# Side-chain replacements in a minibinder against an IstB-like protein

The target was an IstB-like ATP-binding domain-containing protein.

Target sequence: MKSLSDVIHANPAWERLMEKAKQSEEALYRHELISELLDKFPDEKFDISQLYEYRDTNISCKTCRGLESCSNFFPGHRMTVVEEKGFRPHLTYSPCDYQKSHAYQRKTKSLIKSQFVPEHILNSTFETMEKDAYRIEAIKAAITFCLNFERGETTRGLYLFGQFGVGKSAIAGAMTQELAKRGVDVLMVYVPDFLMEIKASIETGGMEQKLEALKTVSVLILDDMGAEAITAWTRDEVLGPILQSRMEKLPTIYTSNLTLSELTDHLANAKNERQPNYRNAARVMERIEPFVDFCEVKGRNRRRNQKQVSN

Starting binder sequence: SHEGYLLFAFLELAAIMEEKGITSPELIDLFEELQNILDAIDQSDDGDEAARTKAERKAYKVATILRYLIS

The two are predicted to dock like this:
């Protein structure tokens, strides 16, 4: 029986925090950077929180010594005003020179940000994503992973489980956008097509470079795990080594319509093996299951010509 | 100082949640968490700069998660 009103009234801090905010606001409008911005755009209303970031980040960046010492809430970024033809001026975070240099170097080293993933999936963002009640827990887990990621510290990934059509890949695509915005190298691959490409690369070369990219990228996203036509070779000589290299060191994100138990069965029943191989399936699963948080993506499946629609 | 941003982000989130009539327990719990962190910062001794910075960064993350989820 907890409402927003109950939370506000149950805590005596609300009034104190409001008074503190009101008091600090007077000094904000007197600041040179703020008065100049507002004089230039007298008809615009900017969120007050953005005005604080505009002042504070433009001050802190004057004495900046590099990304490792950046004290901004969004490291490597400062609040800037953007004027685009045909659009109203607005405040947004923009990368500083240190962040631009760092991001360029990482993009150059990791030329593969995605393989075989549709453009509309890669263009997904948490800002524009529909936040229906069925998916809110999974979306929260995905955002939390992105905000908490630290290279060298974060070793656990997510296993995004759900029925086909509930938006698992869109959540993963939004994760790629958020991680990249934060300067984290990320590679998202559609597993079925990637495994076919790896088989083809035996003859054409380049297999080792492709495998190395998956083994070493800060965050790897394996989209639609369990949808592939698995073979003993791809299970044991492609997936196994990639996951062995990453376990306990680098997080891997999975999307799948299979539970972990069903994925085990899938891996055990490789195409062209006459008998199930649960021992080798278990070897791969030992590199997955202990290193992920299982997240169910719930939702309505509205793909076919269903006569009824509900939210 | 980051306090101005956090205070106004908190007030702006409250206004949006009230305007949209948010009743989701998960979203209300996030808002309560944010309020509690800010209260702790307000009442804290300024002598422990590292602890204050850590609390401010946590508040920023909670506010960011909540803003995404209600957008």
């Amino acid at each position: 029986m907890k409402s927003l009103s109950d939370v506000i009234h149950a805590n005596p801090a609300w009034e104190r925090l409001m008074e503190k905010a009101k008091q600090s606001e007077e000094a904000l409008y007197r600041h040179e950077l703020i008065s100049e911005l507002l004089d230039k755009f007298p008809d615009e209303k900017f969120d007050i929180s953005q005005l604080y970031e505009y002042r504070d980040t433009n001050i802190s960046c004057k004495t900046c010594r590099g990304l490792e010492s950046c004290s901004n809430f969004f490291p490597g970024h400062r609040m800037t005003v953007v004027e685009e033809k045909g659009f109203r001026p607005h405040l947004t975070y923009s990368p500083c020179d240190y962040q631009k240099s760092h991001a360029y170097q990482r993009k150059t080293k990791s030329l593969i940000k995605s393989q075989f993933v549709p453009e509309h999936i890669l263009n997904s963002t948490f800002e524009t994503m529909e936040k229906d009640a069925y998916r809110i827990e999974a979306i929260k887990a995905a955002i939390t992973f992105c905000l908490n990621f630290e290279r060298g510290e974060t070793t656990r990934g997510l296993y995004l489980f759900g029925q086909f059509g509930v938006g698992k890949s869109a959540i993963a695509g939004a994760m790629t956008q958020e991680l990249a915005k934060r300067g984290v190298d990320v590679l998202m691959v559609y597993v079925p097509d990637f495994l076919m490409e790896i088989k083809a690369s035996i003859e054409t070369g380049g297999m080792e470079q492709k495998l190395e990219a998956l083994k070493t990228v800060s965050v790897l996203i394996l989209d639609d795990m369990g949808a592939e036509a698995i073979t003993a070779w791809t299970r044991d000589e492609v997936l196994g080594p990639i996951l062995q290299s990453r376990m306990e060191k680098l997080p891997t994100i999975y999307t799948s319509n299979l539970t972990l138990s069903e994925l085990t069965d899938h891996l055990a029943n490789a195409k062209n093996e006459r008998q199930p191989n649960y021992r080798n399936a278990a070897r791969v699963m030992e590199r997955i299951e202990p290193f992920v948080d299982f997240c169910e993506v719930k939702g309505r499946n509205r793909r076919r010509n269903q006569k009824q629609v509900s939210n | 100082s980051h306090e101005g941003y956090l205070l106004f982000a908190f007030l702006e989130l409250a206004a949006i949640m009230e305007e949209k009539g948010i009743t989701s327990p998960e979203l209300i719990d996030l808002f309560e968490e944010l309020q509690n962190i800010l209260d702790a910062i307000d009442q804290s001794d300024d002598g422990d700069e590292a602890a204050r910075t850590k609390a401010e960064r946590k508040a920023y993350k909670v506010a960011t998660i909540l803003r995404y989820l209600i957008s």

All structures and effects on binding were predicted by computer, and none was measured.

1. Against the starting sequence, the F8L/L11I/L38Y design lost on predicted affinity. In binder helix 1, L8 kept the phenylalanine's contacts with target I48, S49 and Y52 but no longer reached A21 or E25, and I11 kept target M18 but lost W14. Binder E12 also lost its hydrogen bonds to target I48 and S49. In helix 2, Y38 met target L17 just as leucine had. Poorer packing along helix 1 was a plausible cause, and the starting sequence remained the parent sequence.

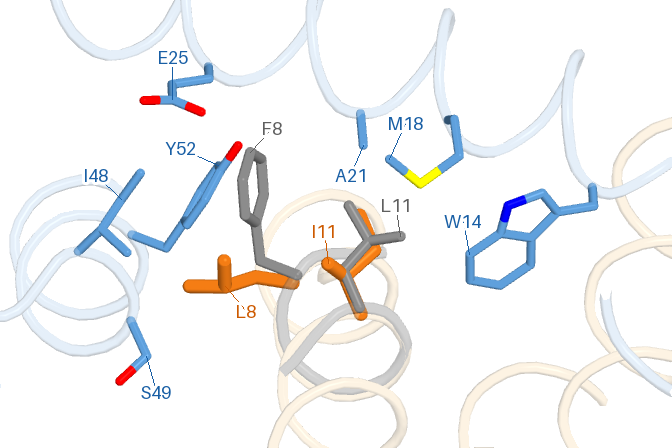
Binder F8L and L11I near target W14, M18, I48 and Y52, with old side chains in gray, new ones in orange and target residues in blue. Each close-up shows one of several predicted models, with close polar atoms joined by dashes; only those that persist from model to model count as bonds in the text.

2. Per the model, binding after L27E/R57K/I65E moved upward relative to the parent sequence. In binder helix 3, R57 had only grazed the target's C70–F73 loop, whereas K57 hydrogen-bonded to the C70 backbone and rested against S71. Binder I65 had lain against target I143, T144 and L147; E65 contacted K140 and I143 and hydrogen-bonded to T144. In helix 2, E27 gave up the leucine's contact with target I136. The new hydrogen bonds may have helped, though no replacement was tested alone. All three were carried forward.

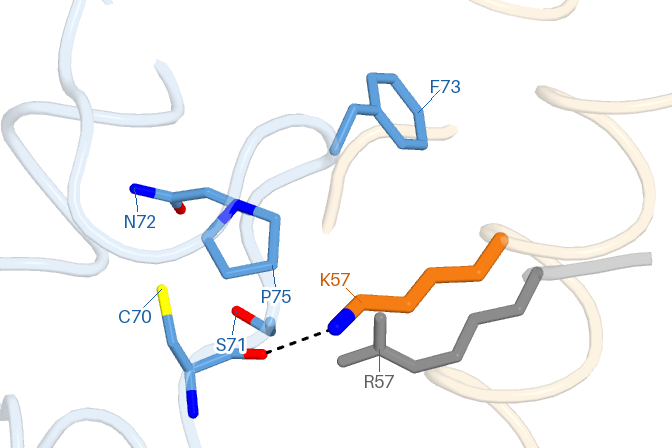
Binder R57K beside target C70, S71, N72 and F73.

3. E26R seemed to enhance predicted affinity. In the parent sequence, this helix 2 glutamate sat near target E137, placing two negative charges together. Arginine made no lasting contact with the target, so the gain probably came from relieving repulsion, which can act without direct contact. R26 joined the parent sequence.

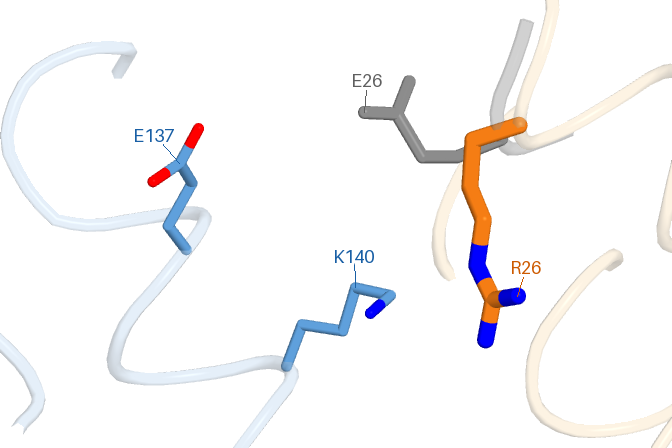
Binder E26R near target E137 and K140.

4. Against the parent sequence, the F10L design roughly tied on computed affinity. Leucine at this helix 1 position touched target W14 and L17 as phenylalanine had, suggesting that the patch did not require an aromatic partner. Contacts of binder H2 with target N72 and binder E3 with target K20 loosened at no evident cost. The replacement was not adopted here.

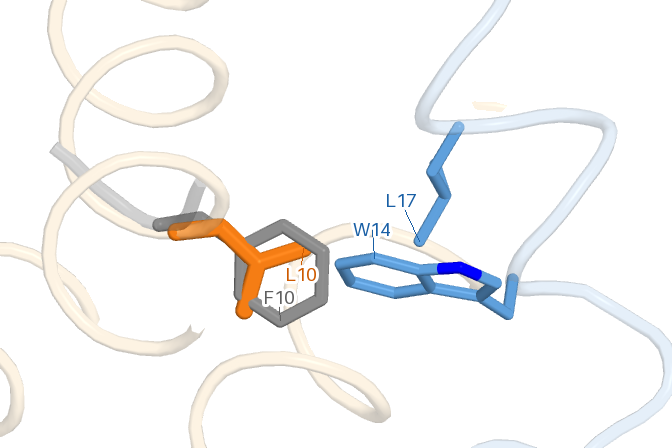
Binder F10L beside target W14 and L17.

5. Modelled binding after M17V/E32K/D39P moved sharply downward, and the binder could not be placed reliably on the target. In the parent sequence, M17 in helix 1 had touched target L4, while E32 and D39 in helix 2 formed salt bridges with target K2 and R16. Lysine reversed one charge, proline removed the other and tends to break helices, and valine shortened a hydrophobic side chain. Any of these could have contributed, and none was kept.

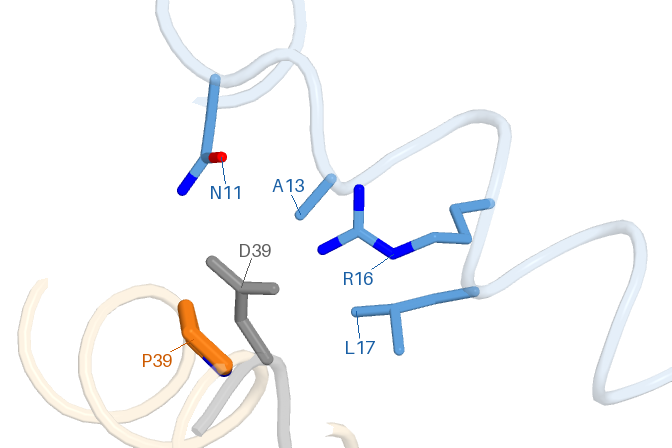
Binder D39P, laid onto the parent's pose, near target N11, A13, R16 and L17.

6. H2R/L11Y/L38Y seemed to diminish predicted affinity greatly and was discarded. Binder H2, in the N-terminal loop, had hydrogen-bonded to target E53, N72 and the S71 backbone. Binder L11 had nestled among target W14, M18 and A21, and binder L38 against target L17. No dependable complex emerged, so the new contacts were unknown. Tyrosine may have been too bulky for these sites; design 1 had also changed positions 11 and 38 and lost ground.

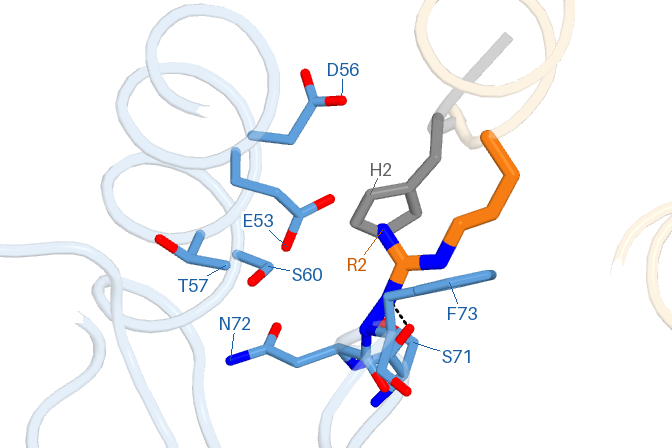
Binder H2R near target E53, D56, S71, N72 and F73.

7. Against the parent sequence, the D39L/E65H design lost heavily on predicted affinity. Binder L39 touched target N11, A13 and L17 but could not replace the aspartate's salt bridge with R16. Binder E65 by now only brushed target T144, and H65 made no stable contact. Binder H2 also lost hydrogen bonds to target E53 and S71. The missing salt bridge was a likely, though unisolated, cause, and the parent sequence stood.

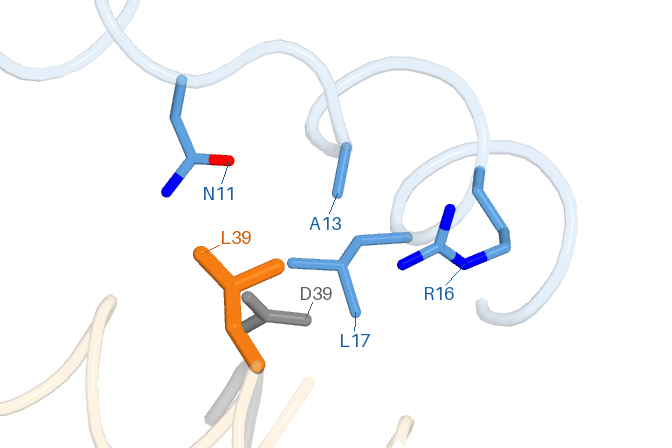
Binder D39L beside target N11, A13, R16 and L17.

8. Per the model, binding after K61G moved downward, so lysine stayed. This helix 3 residue had only skimmed target L147, leaving little direct contact for glycine to lose. Glycine's flexibility may instead have destabilized the helix or shifted the binder. Consistent with a shift, binder H2 lost its hydrogen bond to target E53 and binder Y5 left target Y52, while binder F8 gained contacts with target A21, E25 and S49.

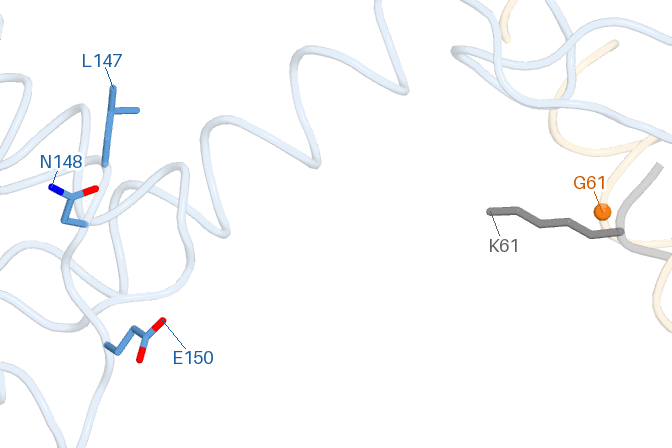
Binder K61G near target L147, N148 and E150.

9. E18I/K61N/E65Q seemed to leave predicted affinity about intact. Binder position 18, in helix 1, grazed target L4 with either side chain, while N61 and Q65 gave up marginal contacts with target L147 and T144. Those contacts therefore appeared dispensable, which supported a backbone explanation for the glycine result. The parent sequence was unchanged.

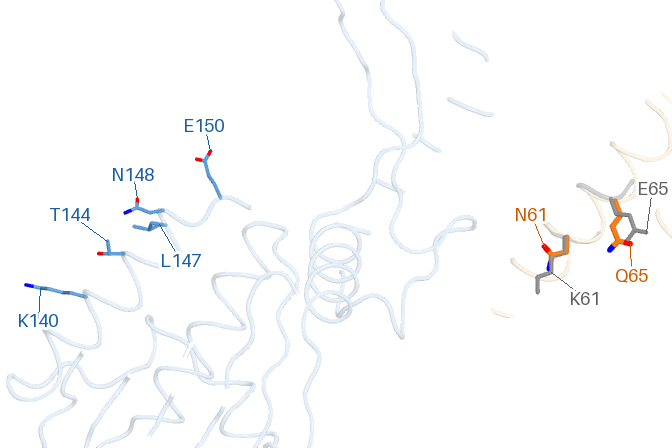
Binder K61N and E65Q near target K140, T144, L147 and N148.

10. The L6F/T23I/P25V design fell far behind the parent sequence on computed affinity and was dropped. In helix 1, F6 lay against target F73 as leucine had, and I23 in the following loop gained a contact with target L4. At the start of helix 2, however, V25 lost the proline's contact with target M1. Binder I28 also parted from target S3, and binder D29 lost its salt bridge with target K2. A disturbed fit around the target's N-terminus may have outweighed the added contact.

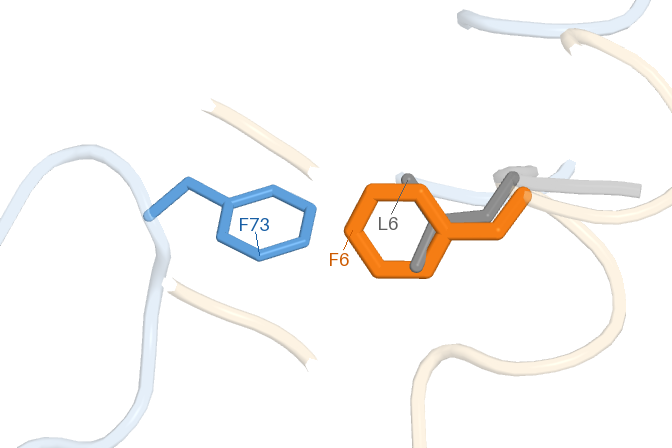
Binder L6F beside target F73.

11. Modelled binding after H2Y/T53I moved downward relative to the parent sequence. Binder Y2 spread across target D56, T57, N72 and F73 and still hydrogen-bonded to N72, but lacked the histidine's bonds to E53 and the S71 backbone. In helix 3, I53 touched target S71 as threonine had. The larger ring at position 2 perhaps failed to repay the lost polar contacts. Neither replacement was retained.

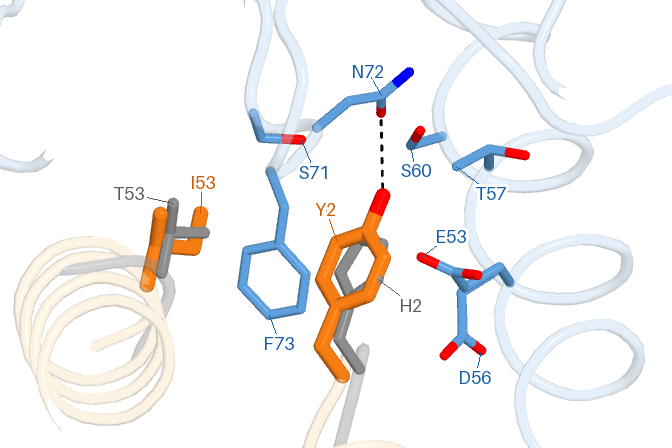
Binder H2Y and T53I near target E53, D56, T57, S71, N72 and F73.

12. L6H/M17V seemed to diminish predicted affinity severely, leaving no trustworthy bound structure, and was set aside. Binder L6 had contacted target F73, and binder M17 target L4, so hydrophobic contacts toward both ends of helix 1 were altered together. Histidine is more polar than leucine, and valine is shorter and less suited to helices than methionine. M17V had also featured in design 5, which made it suspect without establishing its role.

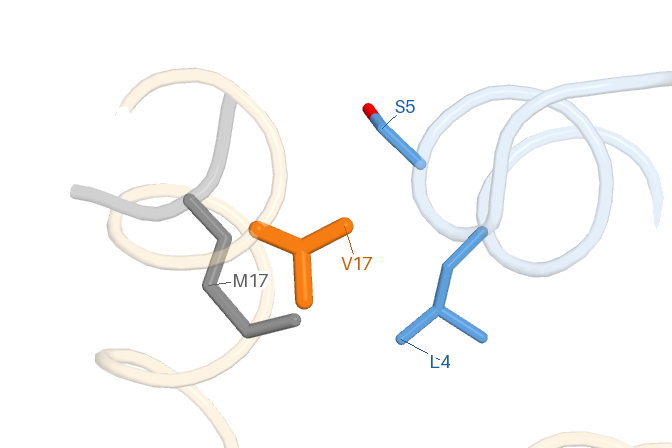
Binder M17V near target L4 and S5.

13. Against the parent sequence, the R26E/E32Y design lost on predicted affinity. Binder E26 again put a negative charge near target E137, undoing the favorable change of design 3. Binder Y32 hydrogen-bonded to the backbone of target V7 but forfeited the salt bridge with K2, and binder I28 and D29 also lost hold of that lysine. Both replacements may have cost something, and neither was kept.

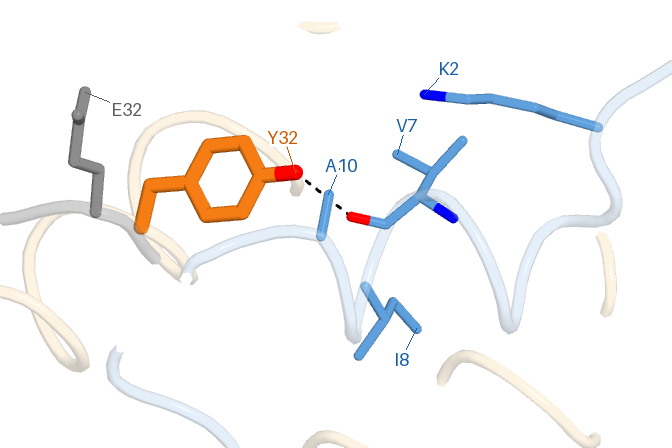
Binder E32Y beside target K2, V7, I8 and A10.

14. Per the model, binding after F10W/D42N/K61R moved steeply downward. Binder W10 added target M18 to its contacts with W14 and L17, and binder R61 settled against target L147. In helix 2, however, neutral N42 traded salt bridges with target R16 and K20 for a hydrogen bond to K20 and contact with L17. Binder H2 again lost its bond to target E53. The lost charge was a plausible cause, as was crowding by tryptophan. The parent sequence stood.

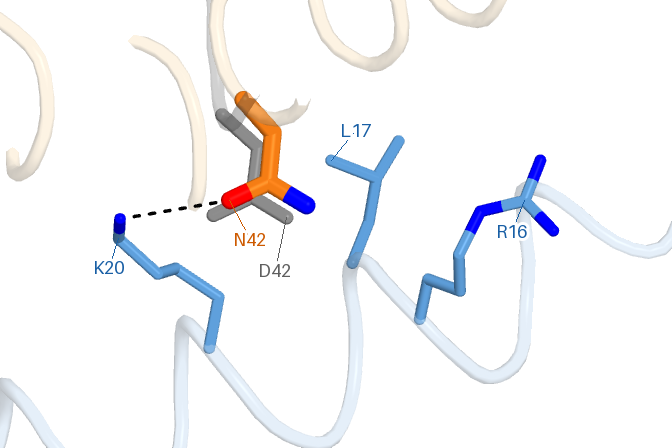
Binder D42N beside target R16, L17 and K20.

15. F10L/Q35L seemed to enhance predicted affinity, and both replacements were kept. Binder L10 touched target W14 but no longer L17, while L35 in helix 2 lay against target N11 as glutamine had. Nearby, binder F31 gained target W14, and target L17 exchanged contact with binder L38 for D42. Because F10L alone had tied in design 4, the gain pointed to Q35L, by itself or together with L10. The contacts at position 35 did not explain it, although neighboring side chains may have fitted together better.

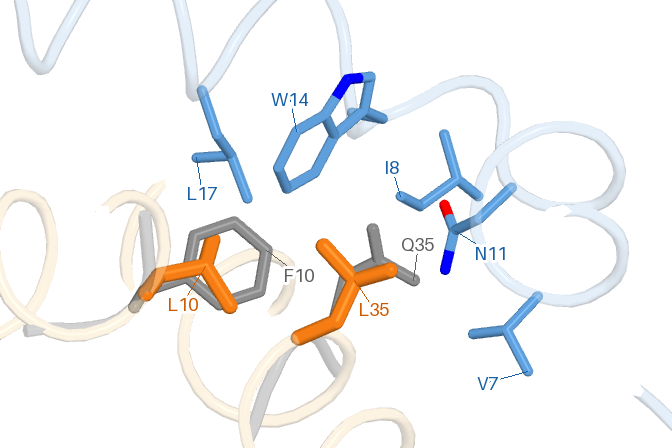
Binder Q35L and F10L near target V7, I8, N11, W14 and L17.

Design 15 was the best overall. It carried F10L/E26R/L27E/Q35L/R57K/I65E, gave a confidently modelled interface, and was predicted to bind far better than the starting sequence.

Final binder sequence: SHEGYLLFALLELAAIMEEKGITSPREIDLFEELLNILDAIDQSDDGDEAARTKAEKKAYKVATELRYLIS

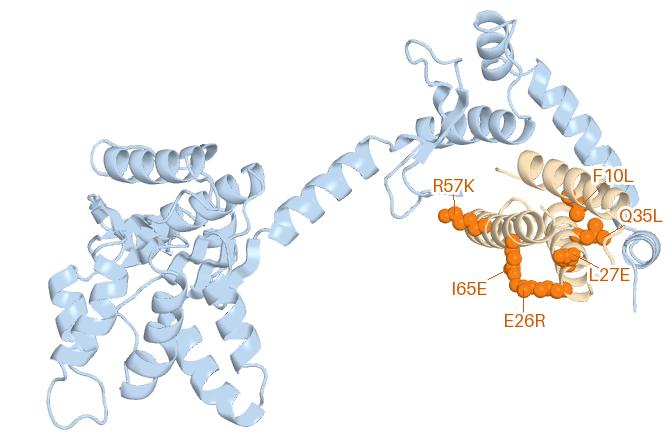
The whole final complex, with the target in pale blue, the binder in pale orange and side chains that differ from the start as orange spheres.

The predictions favored a hydrophobic binder face, with L7, L10, L11, M17 and F31 covering the target's helical stretch from L4 to A21, and L35 beside target N11. Binder Y5 and F8 lay against the target's I48–E53 segment, while Y5, L6 and Y60 gathered around target F73. At the edges, the favored designs kept acidic binder residues opposite basic target ones: D29 and E32 for K2, D39 and D42 for R16, and E3 and D42 for K20. They also used binder H2 and K57 to hydrogen-bond to the backbone of target S71 and C70, and had arginine rather than glutamate at binder position 26, near target E137.

The predictions disfavored glycine at binder position 61. They also went against designs that removed the acids at binder positions 32, 39 or 42, replaced H2, L6, L11, M17 or P25, or put tyrosine at 38, although these changes were only tested in combinations. Added hydrophobic contact did not rescue the designs that gave up salt bridges to target K2, R16 or K20.